# A nanobody against an alphaproteobacterial acyl-CoA synthetase

The site on this acyl-CoA synthetase from Alphaproteobacteria poses a mixed chemical problem: hydrophobic side chains lie among charged ones, across strands and a short helix. A binder has to cover the greasy parts without leaving buried polar groups unpaired. Every structure here is computed, and every effect comes from a prediction of the interface rather than a measurement.

Target sequence: MAKLHELAKVIRSKNAGALLLTLDIMFDNEEAYRTVFDSGVLSPRKIASLYNLSDNQVEIIAFEVALAIKITIPRHTTAGSPGDSDVYGAQQHAPLLDLEITSG

Starting nanobody: QVQLVESGGGSVQAGGSLRLSCAASGNVFDLAFMGWFRQGPGKEREGVASILTALGRTYYTDSVKGRFTISQDNAKNTIYLQMNSLKPEDTAMYFCAGLDDLVSYPLRPENYAYWGRGTQVTVSS

Structure prediction before any mutation:
């Protein structure tokens, strides 16, 4: 059993416009990528639970050539608005770091 | 915005070598891929090599594998293309490009958002 940050080489977030965030999970080898992808843990249901969203607000796309997984979700705070503590959306990936990966 | 400036083009005899450089400035942390593309006379722009900047993973079109090497210097926000064993068929305008998203086809020019002005490479027989 491993945590996501132990298998992924890069975990980062960024804005996709003012209303959305992307969370990029990148692997430096195919074995780590397959372990995480095939586990099924990165699902709309799990991501929605971590971010207080509905399942239908979560989009997950895998890029096998890049050994990467992209997750797109809405921001709770519009980028650059008065309540926004992370204008560039670069610090939103923390809930993913300790996500446990179980090979079922 | 990202600005890309190429340098290092020139004329060389077949079998020779050249090294291209591309310096990126602006919002460079947004880039997922950077790459080299080329356009020969009367031809469409084609992918040559690209790099996934966060991890340094590289991609090459078949015609340059074993001869060209893309690399990066993250401290300088710069990518390079080392071109060895050059052939007359490599003659083209070479463009640096950047892409701020993950894609399945990192050698497809239509996926790239930011482009340099290009640097000419001419290989004589």
């Amino acid at each position: 059993m491993a945590k996501l940050h132990e298998l992924a080489k890069v975990i980062r977030s960024k804005n996709a416009g003012a209303l959305l965030l992307t969370l990029d999970i990148m692997f430096d080898n195919e074995e780590a990528y397959r372990t995480v992808f095939d586990s099924g843990v990165l699902s709309p249901r799990k991501i929605a639970s971590l971010y207080n969203l509905s399942d239908n607000q979560v989009e997950i796309i895998a890029f096998e050539v890049a050994l990467a997984i992209k997750i797109t979700i809405p921001r709770h705070t519009t980028a650059g608005s008065p309540g926004d503590s992370d204008v560039y959306g670069a610090q939103q990936h923390a809930p993913l770091l300790d996500l446990e990966i179980t090979s079922g | 915005q990202v600005q890309l400036v190429e340098s290092g083009g020139g004329s060389v005899q077949a079998g020779g070598s050249l090294r291209l450089s591309c310096a990126a400035s602006g919002n460079v942390f947004d880039l997922a891929f950077m790459g080299w593309f080329r356009q020969g006379p009367g031809k469409e722009r084609e992918g040559v090599a690209s790099i996934l900047t966060a991890l340094g993973r590289t991609y090459y079109t078949d015609s340059v594998k074993g001869r060209f090497t893309i690399s990066q210097d993250n401290a300088k926000n710069t990518i390079y293309l080392q071109m060895n064993s050059l052939k007359p068929e490599d003659t083209a305008m070479y463009f640096c490009a950047g892409l701020d998203d993950l894609v399945s086809y990192p050698l497809r020019p239509e996926n790239y958002a930011y482009w340099g002005r290009g640097t000419q490479v001419t290989v004589s027989s």

Numbering is sequential along each chain, with no antibody scheme applied. Each trial edits the running best, initially the starting nanobody.

## Trial 1: Leu55 to Gly

Changing Leu55 to Gly in CDR2 is predicted to impair binding. The leucine rests against the target's Lys9, Met26 and Phe27. Glycine removes that nonpolar cover and may loosen the loop, and the complex cannot be modelled with confidence.

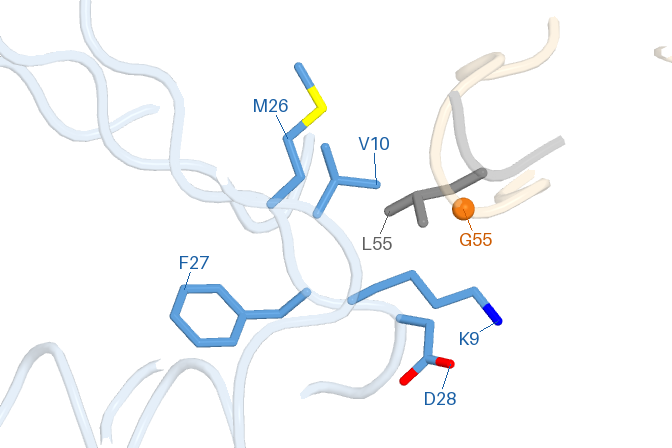
Leu55 to Gly near Lys9, Met26 and Phe27, with the old side chain in gray, the new in orange and target residues in blue. Throughout, dashed lines are the polar contacts of just the one model drawn; the description keeps to bonds found in a majority of the models.

## Trial 2: Leu55 to Trp

Leu55 to Trp scores below the running best. No reliable pose emerges, so I can only infer that the rigid indole is a poor fit where leucine meets the target's Met26 and Phe27.

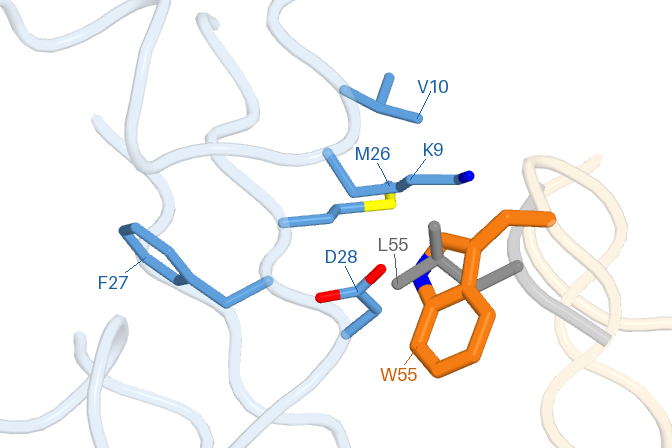
Leu55 to Trp beside the target's Lys9, Met26 and Phe27.

## Trial 3: Leu31 to Phe and Leu102 to Ala

Together, Leu31 to Phe and Leu102 to Ala are expected to hurt badly. Leu31, in CDR1, only grazes the target's Arg12, whereas Leu102, in CDR3, lies against Asp24, Phe63 and Ala68. Lost packing at 102 is plausible, but the new pose is uncertain and the edits cannot be separated.

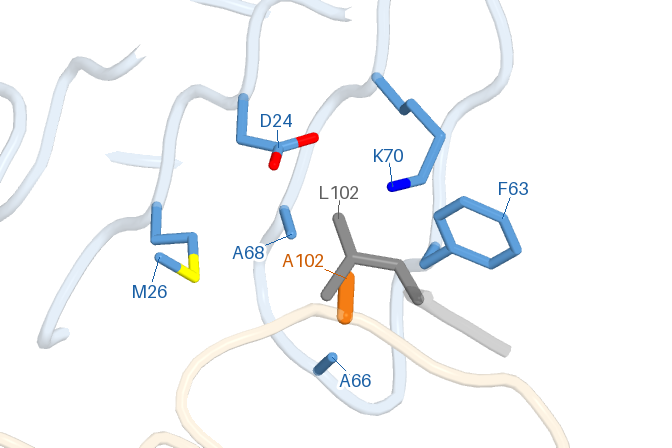
Leu102 to Ala with the target's Asp24, Phe63 and Ala68.

## Trial 4: Phe33 to Leu

Phe33 to Leu, in CDR1, is predicted to impair binding. The ring hardly reaches the target's Ala66, so its contacts do not explain why the pose becomes uncertain. It may support the nanobody's own loops.

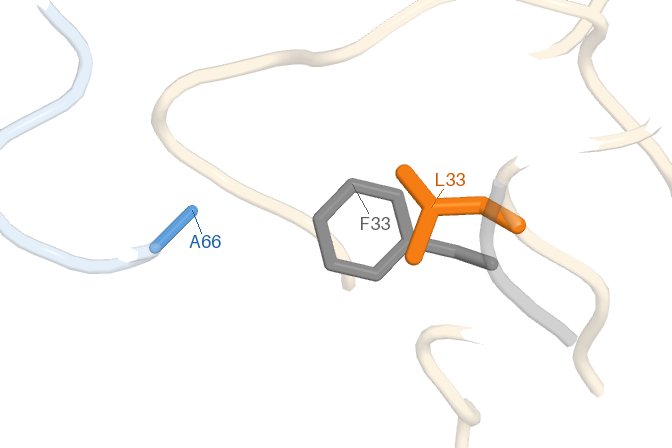
Phe33 to Leu near the target's Ala66.

## Trial 5: Asp101 to Ser

With Asp101 changed to Ser, the design scores below the running best. This CDR3 aspartate forms a salt bridge with the target's Lys70. Serine is shorter and neutral, and losing the charge pair may be why no dependable pose remains.

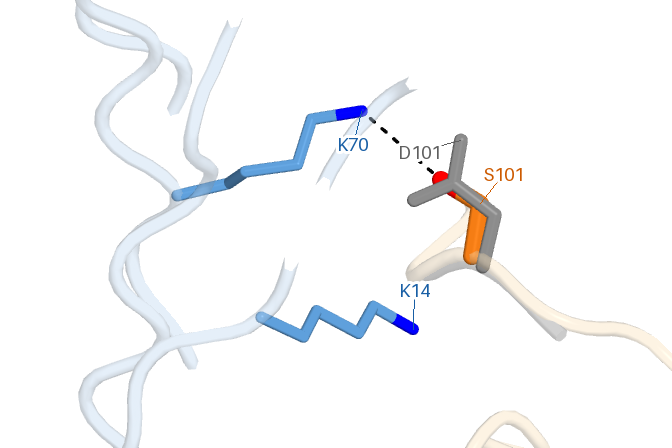
Asp101 to Ser with the target's Lys14 and Lys70.

## Trial 6: Arg57 to Ala

Arg57 to Ala is expected to hurt. From CDR2, the arginine hydrogen-bonds to the target backbone at Phe27 and Ala66 and leans on Leu67, spanning strand and helix. Alanine keeps no consistent contact, and the binder's Leu55 newly reaching the target's Val10 apparently does not compensate.

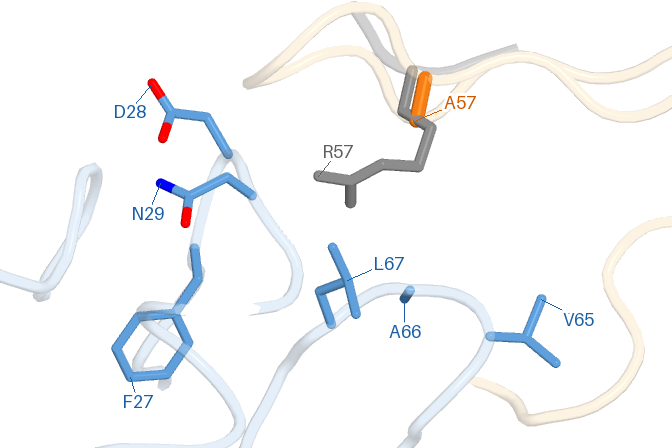
Arg57 to Ala with the target's Phe27, Ala66 and Leu67.

## Trial 7: Ala32 to Tyr and Ser104 to Asn

Ala32 to Tyr with Ser104 to Asn is predicted to improve binding greatly, and becomes the running best. In CDR1, alanine only brushed the target's Arg12, while tyrosine lies against Lys14, Asp24 and Met26 and hydrogen-bonds to Asp24. In CDR3, serine skimmed the target's Phe63 and Val65, while asparagine packs against both and hydrogen-bonds to the backbone of Glu64 and Val65.

The binder's Phe29 also gains contact with the target's Lys14, while its Asp100 loses a backbone bond to that lysine and its Leu102 leaves Asp24. Both edits seem to fill underused space, but this trial cannot divide the credit.

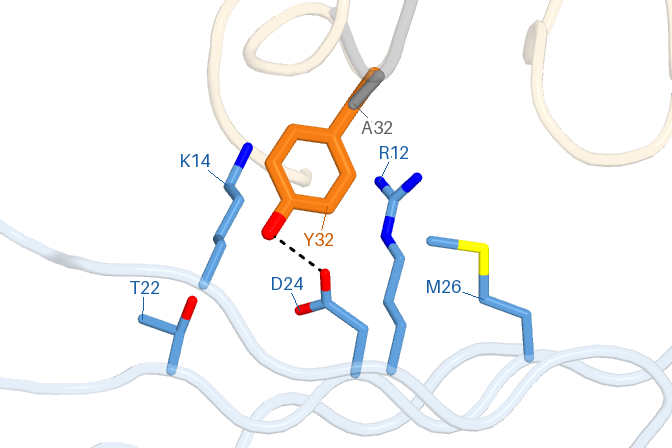
Ala32 to Tyr with the target's Lys14, Asp24 and Met26.

## Trial 8: Asn104 to Asp

Asn104 to Asp scores level with the running best and is not kept. Aspartate preserves the contacts with the target's Phe63, Glu64 and Val65 and adds a backbone hydrogen bond at Ala66. Similar shape and polarity seem to matter more here than charge.

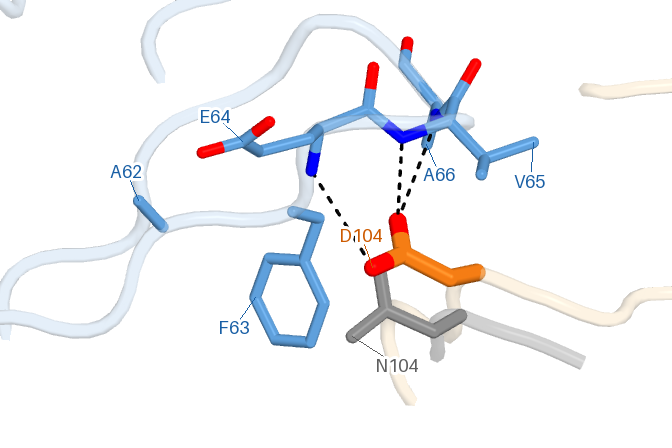
Asn104 to Asp beside the target's Phe63, Glu64, Val65 and Ala66.

## Trial 9: Leu55 to Met

Leu55 to Met is expected to help, and is carried forward. Leucine at this stage touches the target's Lys9, Val10 and Met26; methionine keeps these and also reaches Phe27 and Asp28. A flexible, unbranched chain probably follows this surface as neither glycine nor tryptophan could.

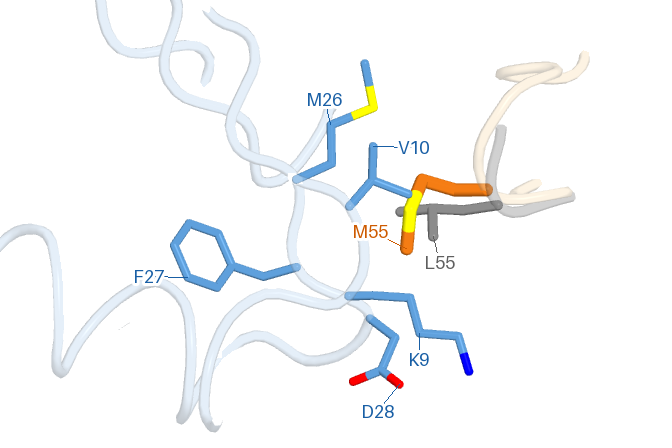
Leu55 to Met with the target's Lys9, Val10, Met26, Phe27 and Asp28.

## Trial 10: Tyr59 to Thr and Asn104 to Tyr

Combining Tyr59 to Thr with Asn104 to Tyr scores far below the running best. Tyr59, in CDR2, packs against the target's Val65 and hydrogen-bonds to its backbone; threonine makes no lasting contact. Tyr104 retains the target's Phe63 but trades the Glu64 and Val65 backbone bonds for one at Ala62. The binder's Leu102 picks up Lys70 on the target. Both edits let go of Val65, so either could be costly.

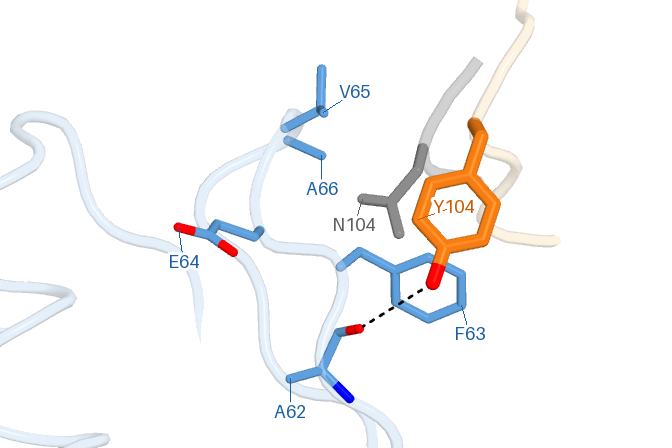
Asn104 to Tyr with the target's Ala62, Phe63, Glu64 and Val65.

## Trial 11: Arg57 to Tyr and Asn104 to Leu

Arg57 to Tyr plus Asn104 to Leu is predicted to impair binding severely. Tyr57 keeps the bond to the target's Phe27 and the Leu67 contact, but merely packs against Ala66. Leu104 holds only Phe63. The binder's Phe29 also leaves the target's Lys14, while its Leu102 gains Lys70. Each edit gives up hydrogen bonding to the helix backbone, a likely shared cost.

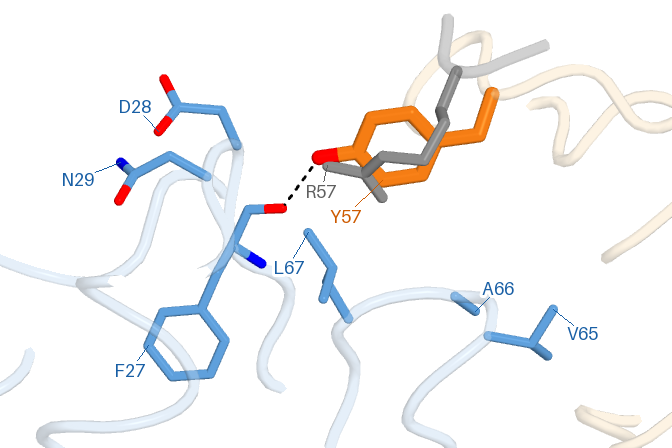
Arg57 to Tyr with the target's Phe27, Ala66 and Leu67.

## Trial 12: Phe29 to Asp

Phe29 to Asp, in CDR1, is expected to make little difference, so phenylalanine stays. Packing against the target's Lys14 gives way to a hydrogen bond from the binder's backbone. No salt bridge appears, despite the opposite charges.

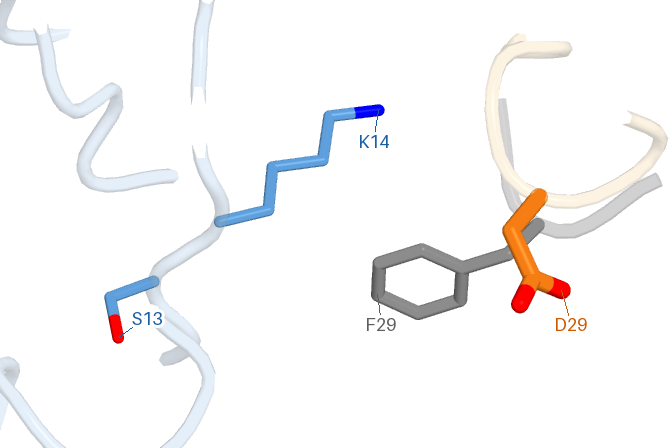
Phe29 to Asp near the target's Ser13 and Lys14.

## Trial 13: Leu102 to Arg

Leu102 to Arg is expected to hurt considerably. Leucine sits on the target's Phe63 and Ala68, a nonpolar patch near Lys70 that probably resists a long, positive side chain. The new pose is too uncertain to confirm this.

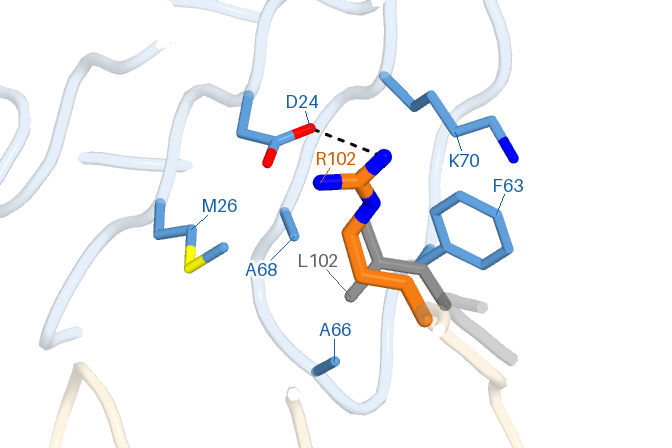
Leu102 to Arg with the target's Phe63, Ala68 and Lys70.

## Trial 14: Leu102 to Val

Leu102 to Val scores far below the running best. Valine still touches the target's Phe63 but misses Ala68. The binder's Tyr59 also loses its hold on the target's Val65, and its Phe29 loses Lys14. Hydrophobicity alone seems insufficient: leucine's reach may seat the whole interface.

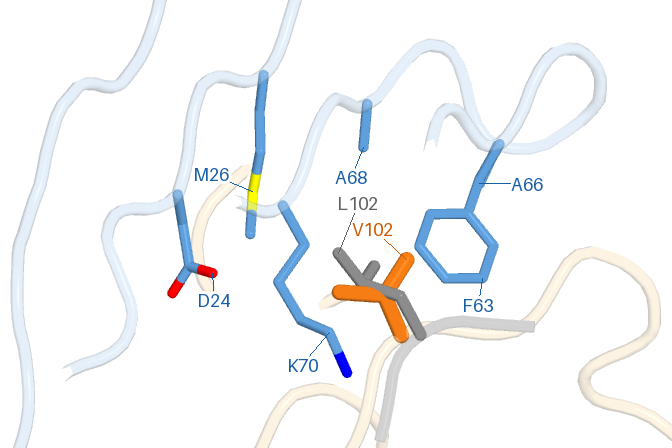
Leu102 to Val with the target's Phe63 and Ala68.

## Trial 15: Val103 to Thr

Val103 to Thr, in CDR3, is predicted to improve binding and joins the running best. Both side chains only graze the target's Phe63 and Ala66, so the contacts do not explain the gain. A hydroxyl may better suit the loop or the solvent.

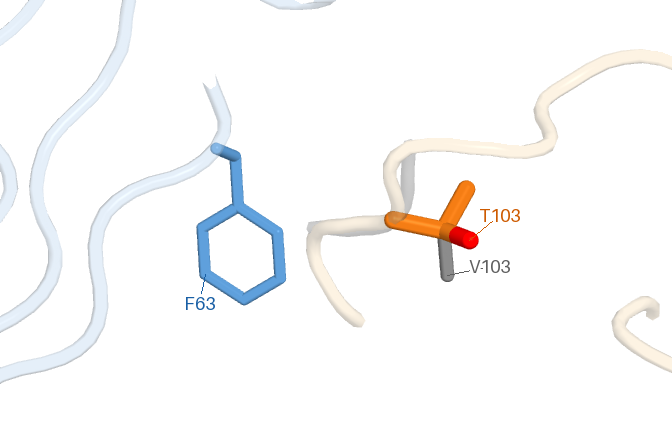
Val103 to Thr near the target's Phe63.

## Trial 16: Tyr32 to Ala and Asn104 to Asp

Tyr32 to Ala with Asn104 to Asp scores below the running best. Alanine gives up the target's Lys14, Asp24 and Met26 and just brushes Arg12, while Asp104 keeps asparagine's contacts. The binder's Asp30 and Asp100 gain backbone bonds to the target's Lys14, and its Leu52 reaches Met26. Since Asn104 to Asp alone was neutral earlier, the missing tyrosine is the likely cause.

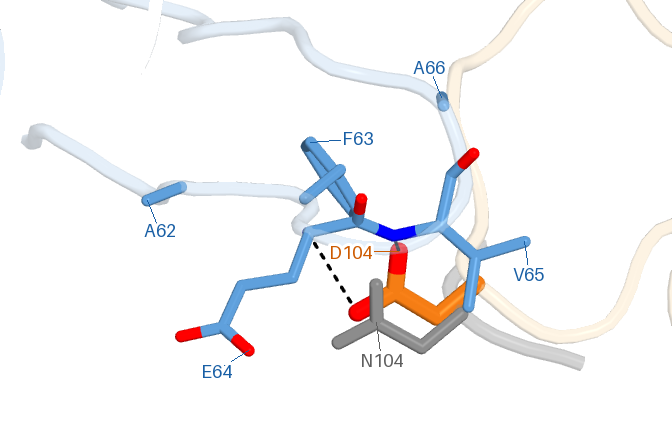
Asn104 to Asp with the target's Phe63, Glu64 and Val65.

## Trial 17: Asn104 to Leu

On its own, Asn104 to Leu is expected to hurt. Leucine cannot hydrogen-bond through its side chain, loses the target's Glu64 and Val65, and scarcely meets Phe63. The binder's Leu102 shifts from Phe63 toward Asp24, while its Asp30 and Tyr32 gain bonds to the target's Lys14 and Thr22, respectively. These apparently cannot replace a polar partner for the helix backbone.

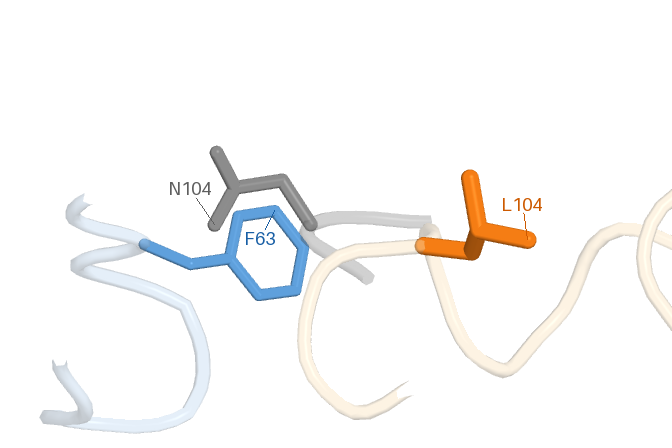
Asn104 to Leu near the target's Phe63, with the old binder laid onto the new pose.

## Trial 18: Asp30 to Asn and Ala54 to Tyr

Asp30 to Asn with Ala54 to Tyr is predicted to impair binding. In CDR1, position 30 swaps a glancing contact with the target's Lys14 for one with Arg12. In CDR2, Tyr54 keeps alanine's Met26 contact and bonds to the Ala66 backbone. The binder's Tyr32, Phe33 and Arg57 gain the target's Arg12, Ala66 and Glu30, respectively, but its Met55 loses Lys9, Val10 and Met26. The larger ring may displace its neighbour, though neither edit is tested alone.

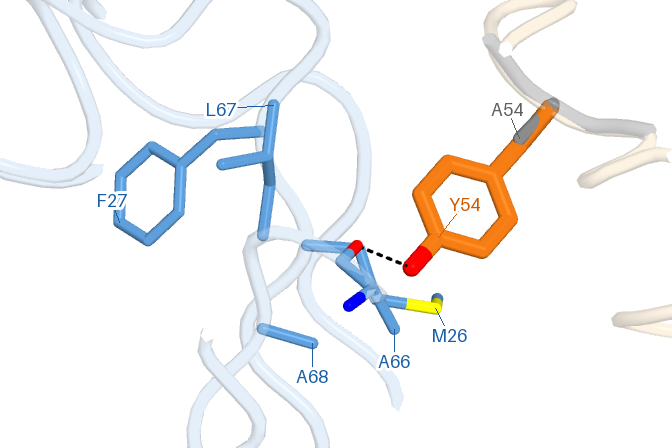
Ala54 to Tyr with the target's Met26 and Ala66, the old binder laid onto the new pose.

## What this target wants from a binder

The overall best comes from trial 15 and carries Ala32 to Tyr, Leu55 to Met, Val103 to Thr and Ser104 to Asn. It scores far above the start, with a confidently modelled interface.

Final nanobody: QVQLVESGGGSVQAGGSLRLSCAASGNVFDLYFMGWFRQGPGKEREGVASILTAMGRTYYTDSVKGRFTISQDNAKNTIYLQMNSLKPEDTAMYFCAGLDDLTNYPLRPENYAYWGRGTQVTVSS

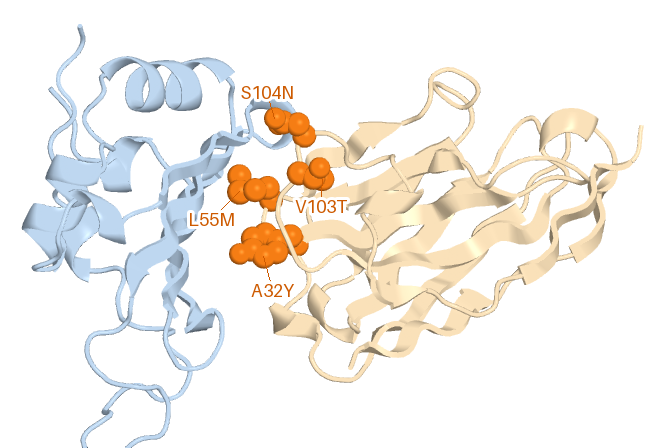
The final complex, with the target pale blue, the binder pale orange and side chains that differ from the start as orange spheres.

On the target's strands, the predictions favor tyrosine at binder position 32 to cover Met26 and bond to Asp24, flexible methionine at 55 beside a small Ala54, leucine at 102 spanning Phe63 and Ala68, and aspartate at 101 to pair with Lys70.

At the helix, they favor side chains that hydrogen-bond to the target backbone: arginine at binder position 57, asparagine or aspartate at 104, and probably tyrosine at 59, with the binder's Pro106 resting on Val65. They also prefer Phe33 and Thr103 in the binder, for reasons the contacts leave unclear.

They argue against glycine or tryptophan at 55, a shorter or positively charged residue at 102, leucine at 104, and trimming away the polar groups at 57 or 101.